Student: One residue stands out in this site: an arginine on a strand, a positive charge beside greasy and polar neighbours. The target is Excinuclease ABC subunit B, perhaps only one domain of it, and the binder is a 74-residue minibinder. Here are the two sequences.
Target: MRLVYLSLLLASPATAWEFTPIPICTLSHDQPGVAVVVTFDPALPEYAITITRDTAWPEGPIFQLGFEGPRPSVLSTDRHTLSADGTSLTVRDTGFGNVLDGLAANVRSRAVVGETAVTFDLADAAPAVAAFRACPAEVTS
Starting binder: DDDEYFLFPKQVPPGESPLEFMERENRRVAERIRRELRRRGDDDRFFVPARVDDEGRVYFYLRDNRGYAQLPEQ

Folding the sequences together gives this model.
Amino acid sequence: MRLVYLSLLLASPATAWEFTPIPICTLSHDQPGVAVVVTFDPALPEYAITITRDTAWPEGPIFQLGFEGPRPSVLSTDRHTLSADGTSLTVRDTGFGNVLDGLAANVRSRAVVGETAVTFDLADAAPAVAAFRACPAEVTS
Amino acid sequence: DDDEYFLFPKQVPPGESPLEFMERENRRVAERIRRELRRRGDDDRFFVPARVDDEGRVYFYLRDNRGYAQLPEQ
């Protein structure tokens, strides 16, 4: 009789990609060490992606966001800003087609400033991204 | 408007990850653009997307306040 190890490692899966339509169109993903939030605020209008680490991002002139998978790509920019404590990095723009295509078509993303990188999972992101693209938030009337 | 500046696609070297190659080359391009803008006193912000085709060729684009352009040969 062979006793199988009873130490079941409860590997919590990464949180699935979630779409929330209110108060503004929001796409989110949470995993150990990194949180990702993508928003579209129609009142501005403006897209934003915020990538939050447990520790501060370094300052650096260029932020890179890479997408690994069937349709690999990289986006480099100097439009990033850091929160006051440095843990949240945000990029804003009036169009996010490259970001949304990358999130929907690939399996992993990698966010880089200088020598600092985080990786996050894109498993099953495509349905949530599709919902996000279809989300016109209504202007309050 | 087909009056594009063309960068010859850069071939991903055999055995190298397309993502790692794109990260490295695209960073070099972005850093150069930023230095040029700052040298001119231009505070324009930019994006440089890079994509790879089915043959392993990497293309670079510039998006600034005026829109998208394919980058000139560098």
How does the starting binder meet that arginine?

Tutor: The arginine is the target's R110, and the binder's E23, on helix 1, forms a salt bridge with it. Along the same helix, L19 packs on G66, M22 covers P72, S73 and V74, and N26 hydrogen-bonds to S76. The binder's strand 2 runs beside the target's V74 to T77, with V48 and A50 pairing backbone to backbone with S76 and V74. All of this is modelled: structures and binding effects alike are computed predictions, with no experimental measurements behind them.

Student: If you tried E31D in the binder, what outcome for binding would you anticipate?

Tutor: Essentially no change is predicted, so E31 stays. E31 sits on helix 1 and only grazes the target's I62. D31 comes near D78 instead, negative beside negative, while the binder's P49 gains packing on N98. The mutation keeps the charge and trims the side chain slightly, which probably matters little at so light a contact.

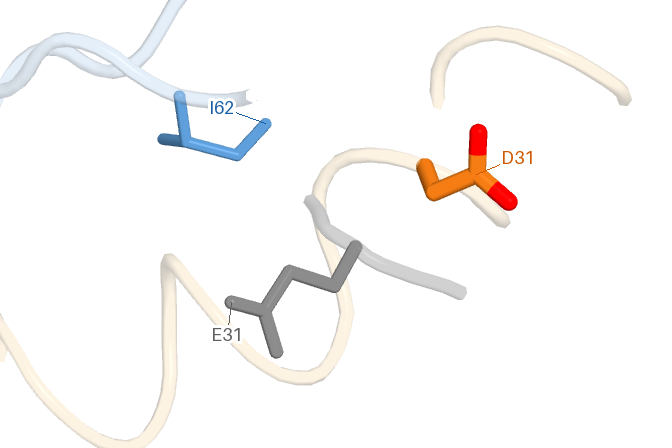
Close-up of E31D near the target's I62, with the old side chain in gray, the new one in orange and the target in blue. In every panel, a dashed line is a polar contact in that particular model; only those that persist from model to model count as bonds in the text.

Student: Does the L19S/F46G/R63L/Y68F variant still hold onto the target as well as before?

Tutor: No, it is predicted to hold on far less well, and none of the four is kept. Before, L19 packed on G66, F46 on strand 2 made a backbone hydrogen bond to T77, Y68 lightly touched N98, and R63 had no steady partner. The variant has no reliable modelled pose, so its new contacts can't be read. Losing two large hydrophobic side chains, at 19 and 46, may be the main harm, but the mutations came together.

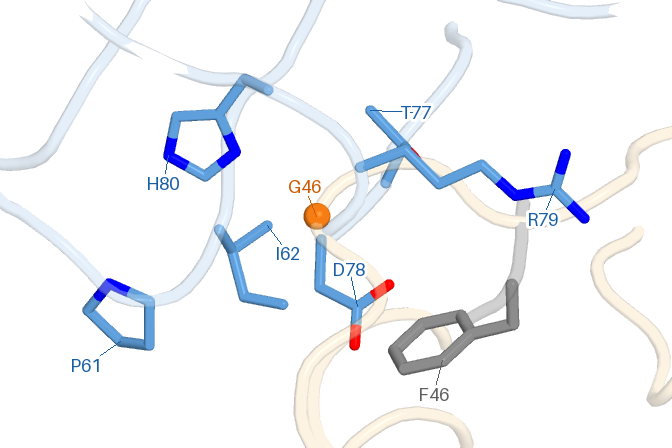
Close-up of F46G, with the variant laid onto the earlier design's pose, near the target's P61, I62, T77, D78, R79 and H80.

Student: Would A50L disrupt binding to the target?

Tutor: Yes, binding is predicted to be badly disrupted, so A50 remains. This strand 2 residue keeps its backbone pairing with V74 even as leucine, yet the whole pose shifts. N26 now bonds to Q64 and packs on V74, and E31 ends up near the like-charged D78. The likely problem is size: leucine is much bulkier than alanine.

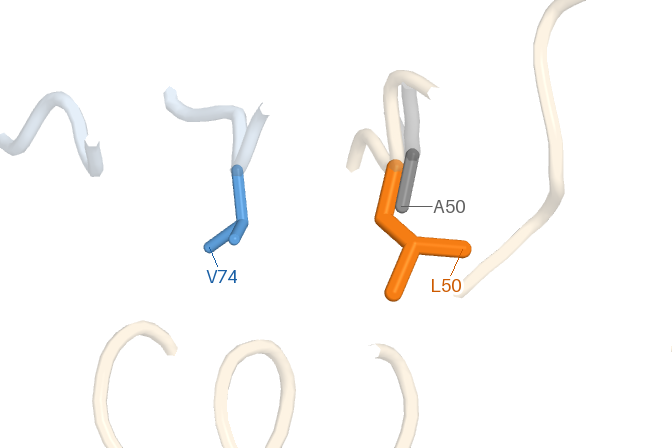
Close-up of A50L beside the target's V74.

Student: What would you anticipate for A30E/R45F/F46L/R63I?

Tutor: A steep predicted decline; the best design so far is unchanged. A30, on helix 1, brushed I62 and S76, and R45, in the loop before strand 2, brushed R79. F46 gave its backbone hydrogen bond to T77, and R63 on strand 3 held nothing steadily. The variant settles into no dependable pose. Together the mutations remove two positive charges and add a negative one, which may hurt, but no single change can be blamed.

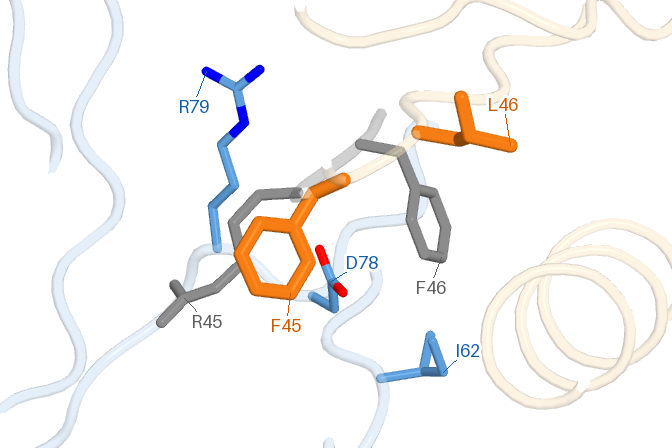
Close-up of F46L and R45F, with the variant laid onto the earlier design's pose, near the target's I62, D78 and R79.

Student: Does E23R/A30F/R34V/V52N hold on as well as before? It reverses the charge facing R110.

Tutor: No, far less well by prediction, and nothing is carried forward. R23 keeps the backbone hydrogen bond to Q64, but the salt bridge becomes two positive charges side by side. F30 packs more widely, over I62, S76, T77 and D78. V34 loses R34's light touch on D78, and N52 covers P72 less than V52 did. The repulsion at R110 is a plausible cause, though the other three mutations could share it.

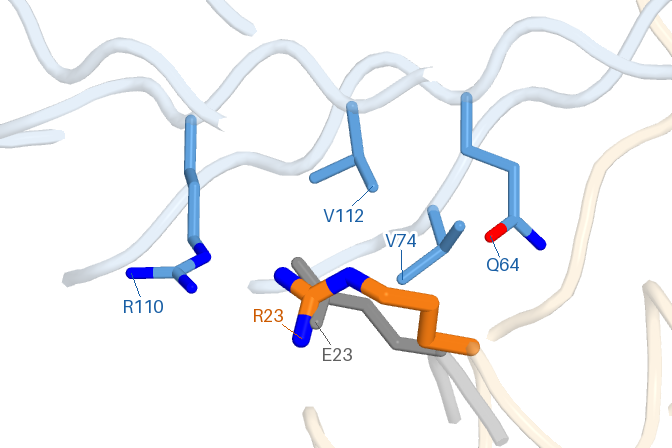
Close-up of E23R near the target's Q64, V74, R110 and V112.

Student: Would P49L disrupt binding?

Tutor: No, it is predicted to enhance it, and L49 joins the best design so far. P49, on strand 2, only skimmed V74, L75 and N98. L49 packs firmly on L75 and N98, and the side chain of N26 gains a hydrogen bond to the backbone of V74. Since this mutation was made alone, the gain belongs to it, probably through the larger hydrophobic surface.

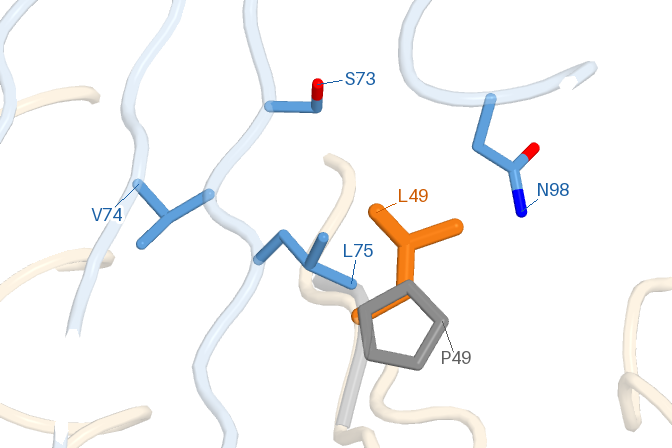
Close-up of P49L near the target's S73, V74, L75 and N98.

Student: With L49 in place, what do you anticipate for E73D?

Tutor: Essentially no predicted change, so E73 stays. It lies next to the end of the chain and at most grazed N98; D73 has no steady contact. The same charge on a slightly shorter side chain, at the edge of the interface, likely has little to alter.

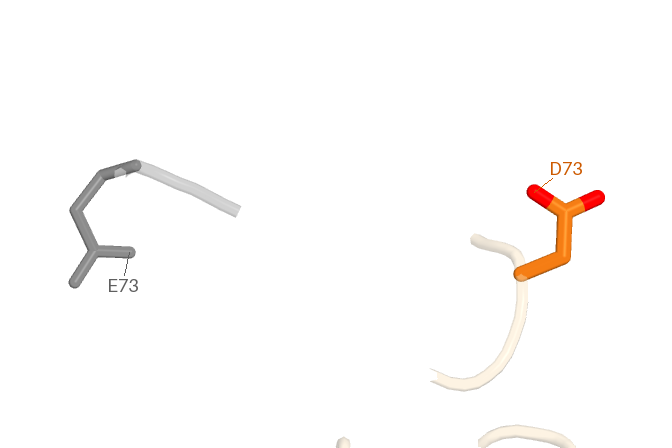
Close-up of E73D, with the old binder laid onto the new pose and no target residue close enough to be drawn.

Student: Does the A30E/R45S/V48A/R63H variant still hold on as well?

Tutor: No, the model expects much weaker binding, and all four are dropped. In the best design so far, R63 forms a salt bridge with D93 despite having R79 nearby; H63 only grazes D93. S45 keeps contact with R79 but loses D78. E30 still packs on I62 and adds S76, A48 keeps its backbone pairing with S76, and R34 even gains a salt bridge with D78. Losing the R63 to D93 charge pair may weigh most, but the variant can't isolate it.

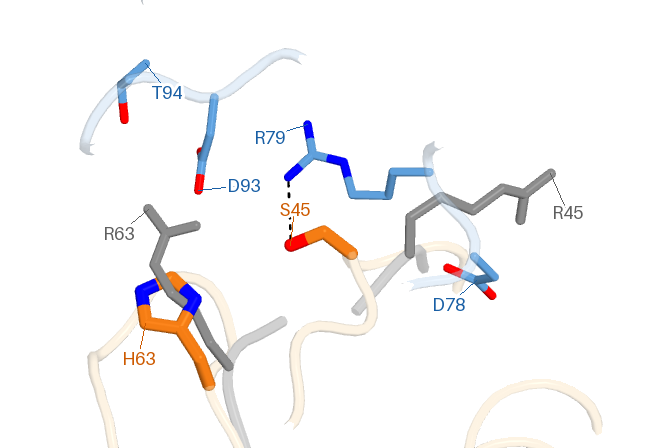
Close-up of R45S and R63H near the target's D78, R79, D93 and T94.

Student: Would P18A disrupt binding?

Tutor: No, binding looks undisturbed in the prediction, and P18 is retained. It sits at the start of helix 1 and has no steady target contact, either as proline or as alanine. With nothing to lose at the interface, a neutral result makes sense.

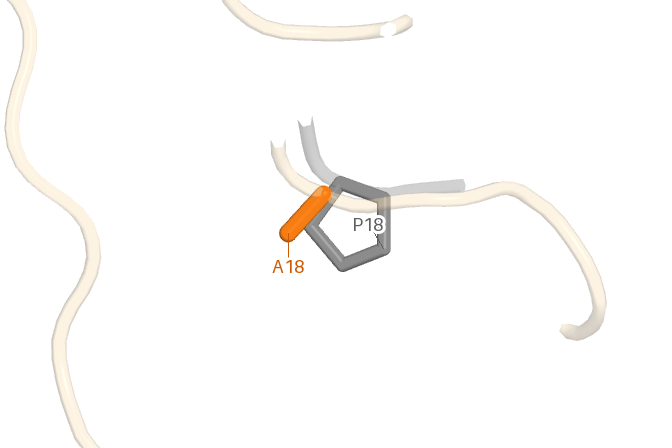
Close-up of P18A, with no target residue close enough to be drawn.

Student: What about K10R/L19F/G56R/Y68F?

Tutor: Essentially no change is predicted, so the best design so far stands. F19 reaches much further than L19, which packed on E68: it covers G66, F67, E68, P72, V74 and R110. F68 gains packing on L75, V91, F96 and V99, plus backbone bonds to D93 and N98. R10 and R56 touch nothing steadily. N26 trades its bond to the V74 backbone for one to the S76 backbone, and packs on V74; R34 packs on I62. R27 loses Q64. The contacts don't explain why so much new packing brings no predicted gain.

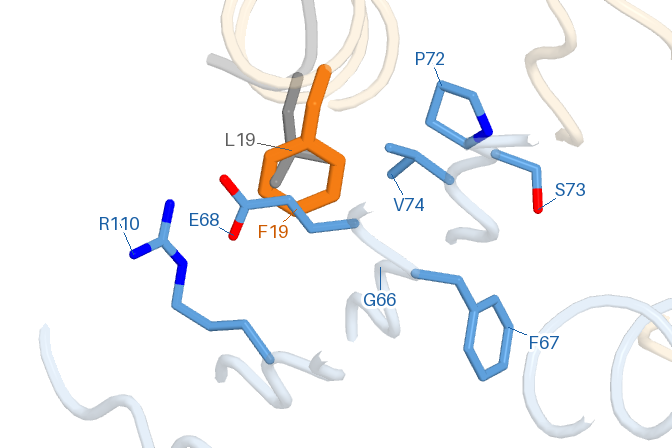
Close-up of L19F, from the variant with K10R, G56R and Y68F, near the target's G66, F67, E68, P72, S73, V74 and R110.

Student: Then does L19F/N65R/Y68R/Q70E hold on as well as the best design so far?

Tutor: Yes, and better, by prediction; all four mutations are carried forward. F19 makes the same broad set of contacts as in the previous variant. R65, in a loop, lightly touches R79, while R68 and E70 have no steady contact. N26 adds packing on V74, and R45 gains a backbone hydrogen bond to R79. F19 is the obvious candidate, but it brought no gain in its earlier company, so the credit belongs to the group.

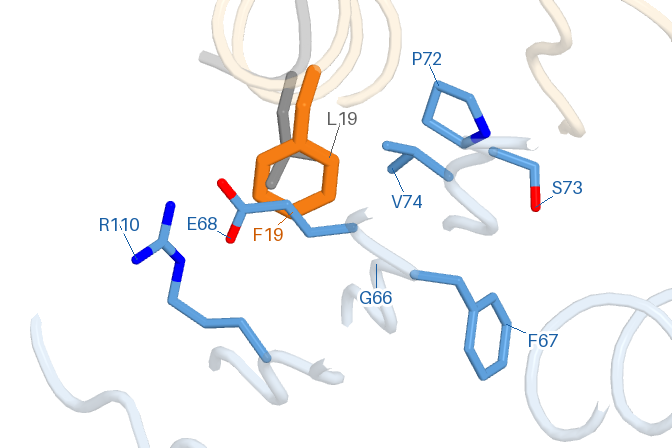
Close-up of L19F, from the variant with N65R, Y68R and Q70E, near the target's G66, F67, E68, P72, S73, V74 and R110.

Student: Would V52W disrupt binding to the target?

Tutor: Yes, severely, according to the prediction, and V52 stays. W52, on strand 2, still packs on P72 just as V52 did. The one recorded loss is elsewhere: R45's backbone hydrogen bond to R79. That seems too little to explain so large a drop; tryptophan's bulk may strain the fit.

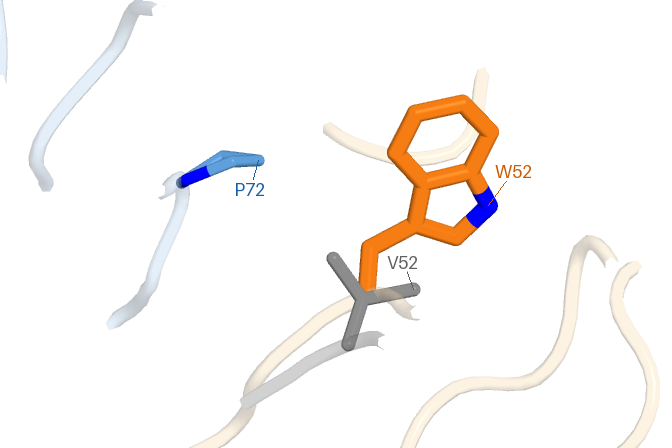
Close-up of V52W beside the target's P72.

Student: What outcome do you anticipate for F19L/R34I/F46Y/F47Y?

Tutor: A decline, plain rather than drastic, is predicted, and the best design so far is kept. L19 shrinks back to packing on G66 alone. I34 loses R34's salt bridge with D78. Y46 keeps the backbone bond to T77 but not the one to D78, and Y47 gives up R79, V91 and D93 while gaining a hydrogen bond to N98. R38 picks up a salt bridge with D78, and D43 a backbone bond to R79. Reduced hydrophobic packing at 19 probably contributes, but the four can't be separated.

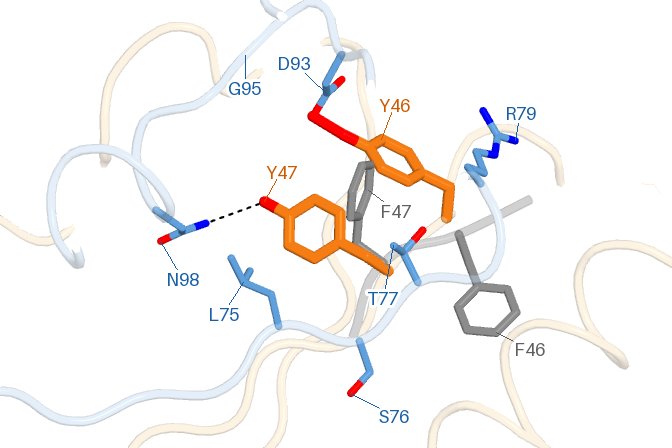
Close-up of F47Y and F46Y near the target's L75, S76, T77, R79, D93, G95 and N98.

Student: Does F19K/M22V/N26Y/D64W hold on as well?

Tutor: No, the predicted loss is large, and nothing is kept. Three of these residues line helix 1: F19 on its broad patch, M22 on P72, S73 and V74, and N26 bonded to S76 and the V74 backbone. D64, on strand 3, makes a backbone hydrogen bond to R79. The variant yields no trustworthy pose. A charged lysine in place of F19, close to the positive R110, is a likely liability, though not an isolated one.

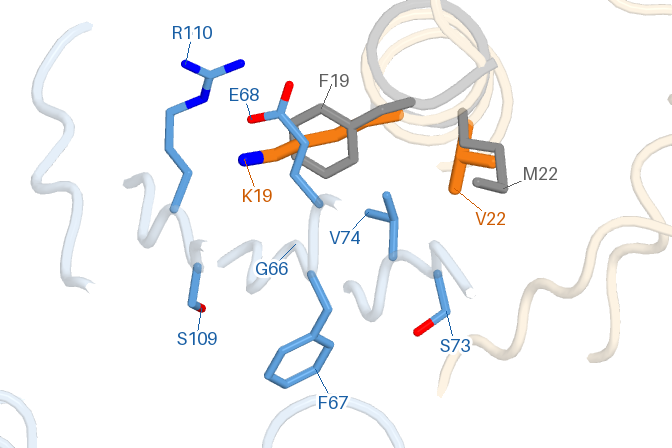
Close-up of F19K and M22V, with the variant laid onto the earlier design's pose, near the target's G66, F67, E68, S73, V74, S109 and R110.

Student: Would D64G on its own disrupt binding?

Tutor: No, the prediction shows binding about level, so D64 stays. G64 only brushes R79, without the former hydrogen bond, and N26 switches its bond from the V74 backbone to that of S76. D64 had used its backbone, not its side chain, which may be why removing the side chain costs little.

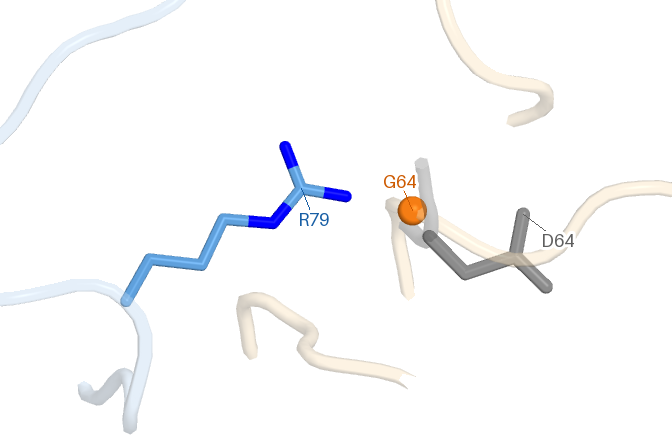
Close-up of D64G near the target's R79.

Student: And if you tried R45Q?

Tutor: Essentially no change is expected, and R45 is retained. Q45 still packs on D78 and R79 but loses the side-chain bond to the D78 backbone and the backbone bond to R79. N26 again switches from the V74 backbone to that of S76. Glutamine is also long and polar, so the packing it preserves may be enough.

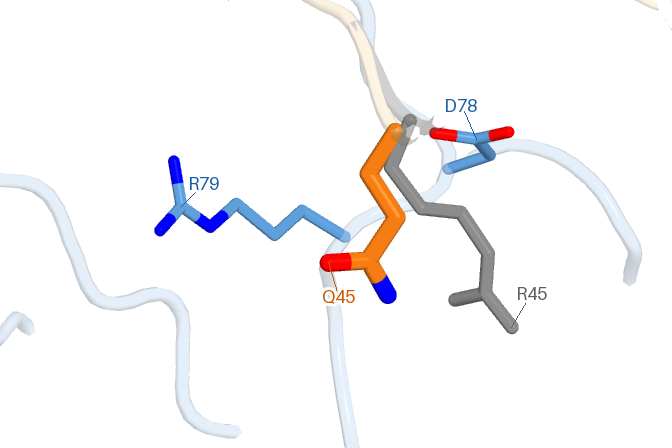
Close-up of R45Q near the target's D78 and R79.

Student: Does F46K hold onto the target as well as before?

Tutor: No, far less well by prediction, so F46 stays. It packed on D78 and made backbone hydrogen bonds to T77 and D78. K46 has no steady contact, and the binder adopts a different pose. A positive charge near D78 might sound helpful, but losing the aromatic surface probably costs more. This mutation was alone, so the loss is its own.

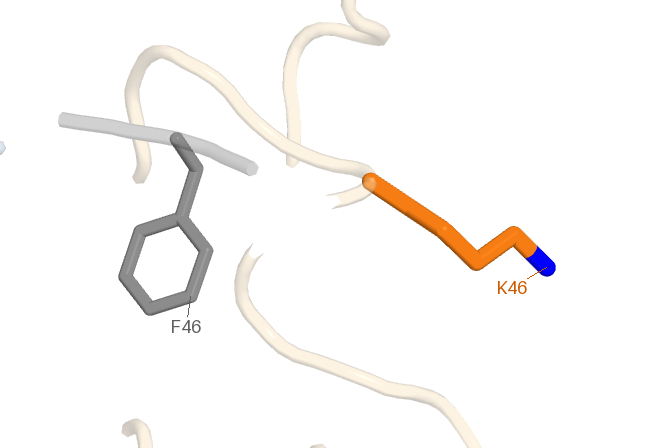
Close-up of F46K, with the old binder laid onto the new pose and no target residue close enough to be drawn.

Student: Which design stands as the overall best?

Tutor: The one carrying P49L together with L19F/N65R/Y68R/Q70E, predicted to bind far better than the starting binder.
Final binder: DDDEYFLFPKQVPPGESPFEFMERENRRVAERIRRELRRRGDDDRFFVLARVDDEGRVYFYLRDRRGRAELPEQ

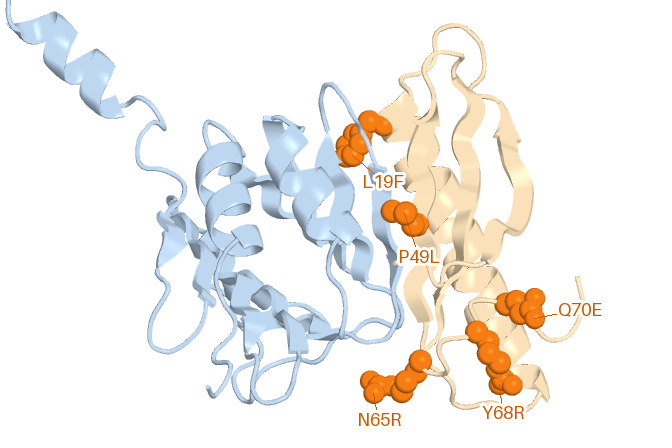
The whole final complex, with the target in pale blue, the binder in pale orange and the side chains that differ from the start as orange spheres.

Student: So what does this target want from a binder?

Tutor: On helix 1, the predictions favor a large hydrophobic residue at 19, over G66 to E68, P72 and V74; phenylalanine looks best, though it was never tested alone. They also favor M22 on P72 to V74, a negative E23 facing R110, and a polar N26 bonding near V74 and S76. R34 suits D78, as R63 on strand 3 suits D93. Replacements at these positions came only in groups, so their individual weight is uncertain.

Strand 2 gives the clearest lessons. Position 49 favors leucine over proline, 50 needs to stay small, 52 favors compact valine over tryptophan, and 46 favors phenylalanine over lysine. F47 adds packing on L75 and V91.

What to avoid is bulk at 50 or 52 and lysine at 46, each predicted to be very costly alone. Positive charge at 19 or 23, near R110, is suspect but unproven. Positions 18, 31, 45, 64 and 73 each tolerated a single mutation, so they seem the freer places to vary, although that covers only the substitutions tried.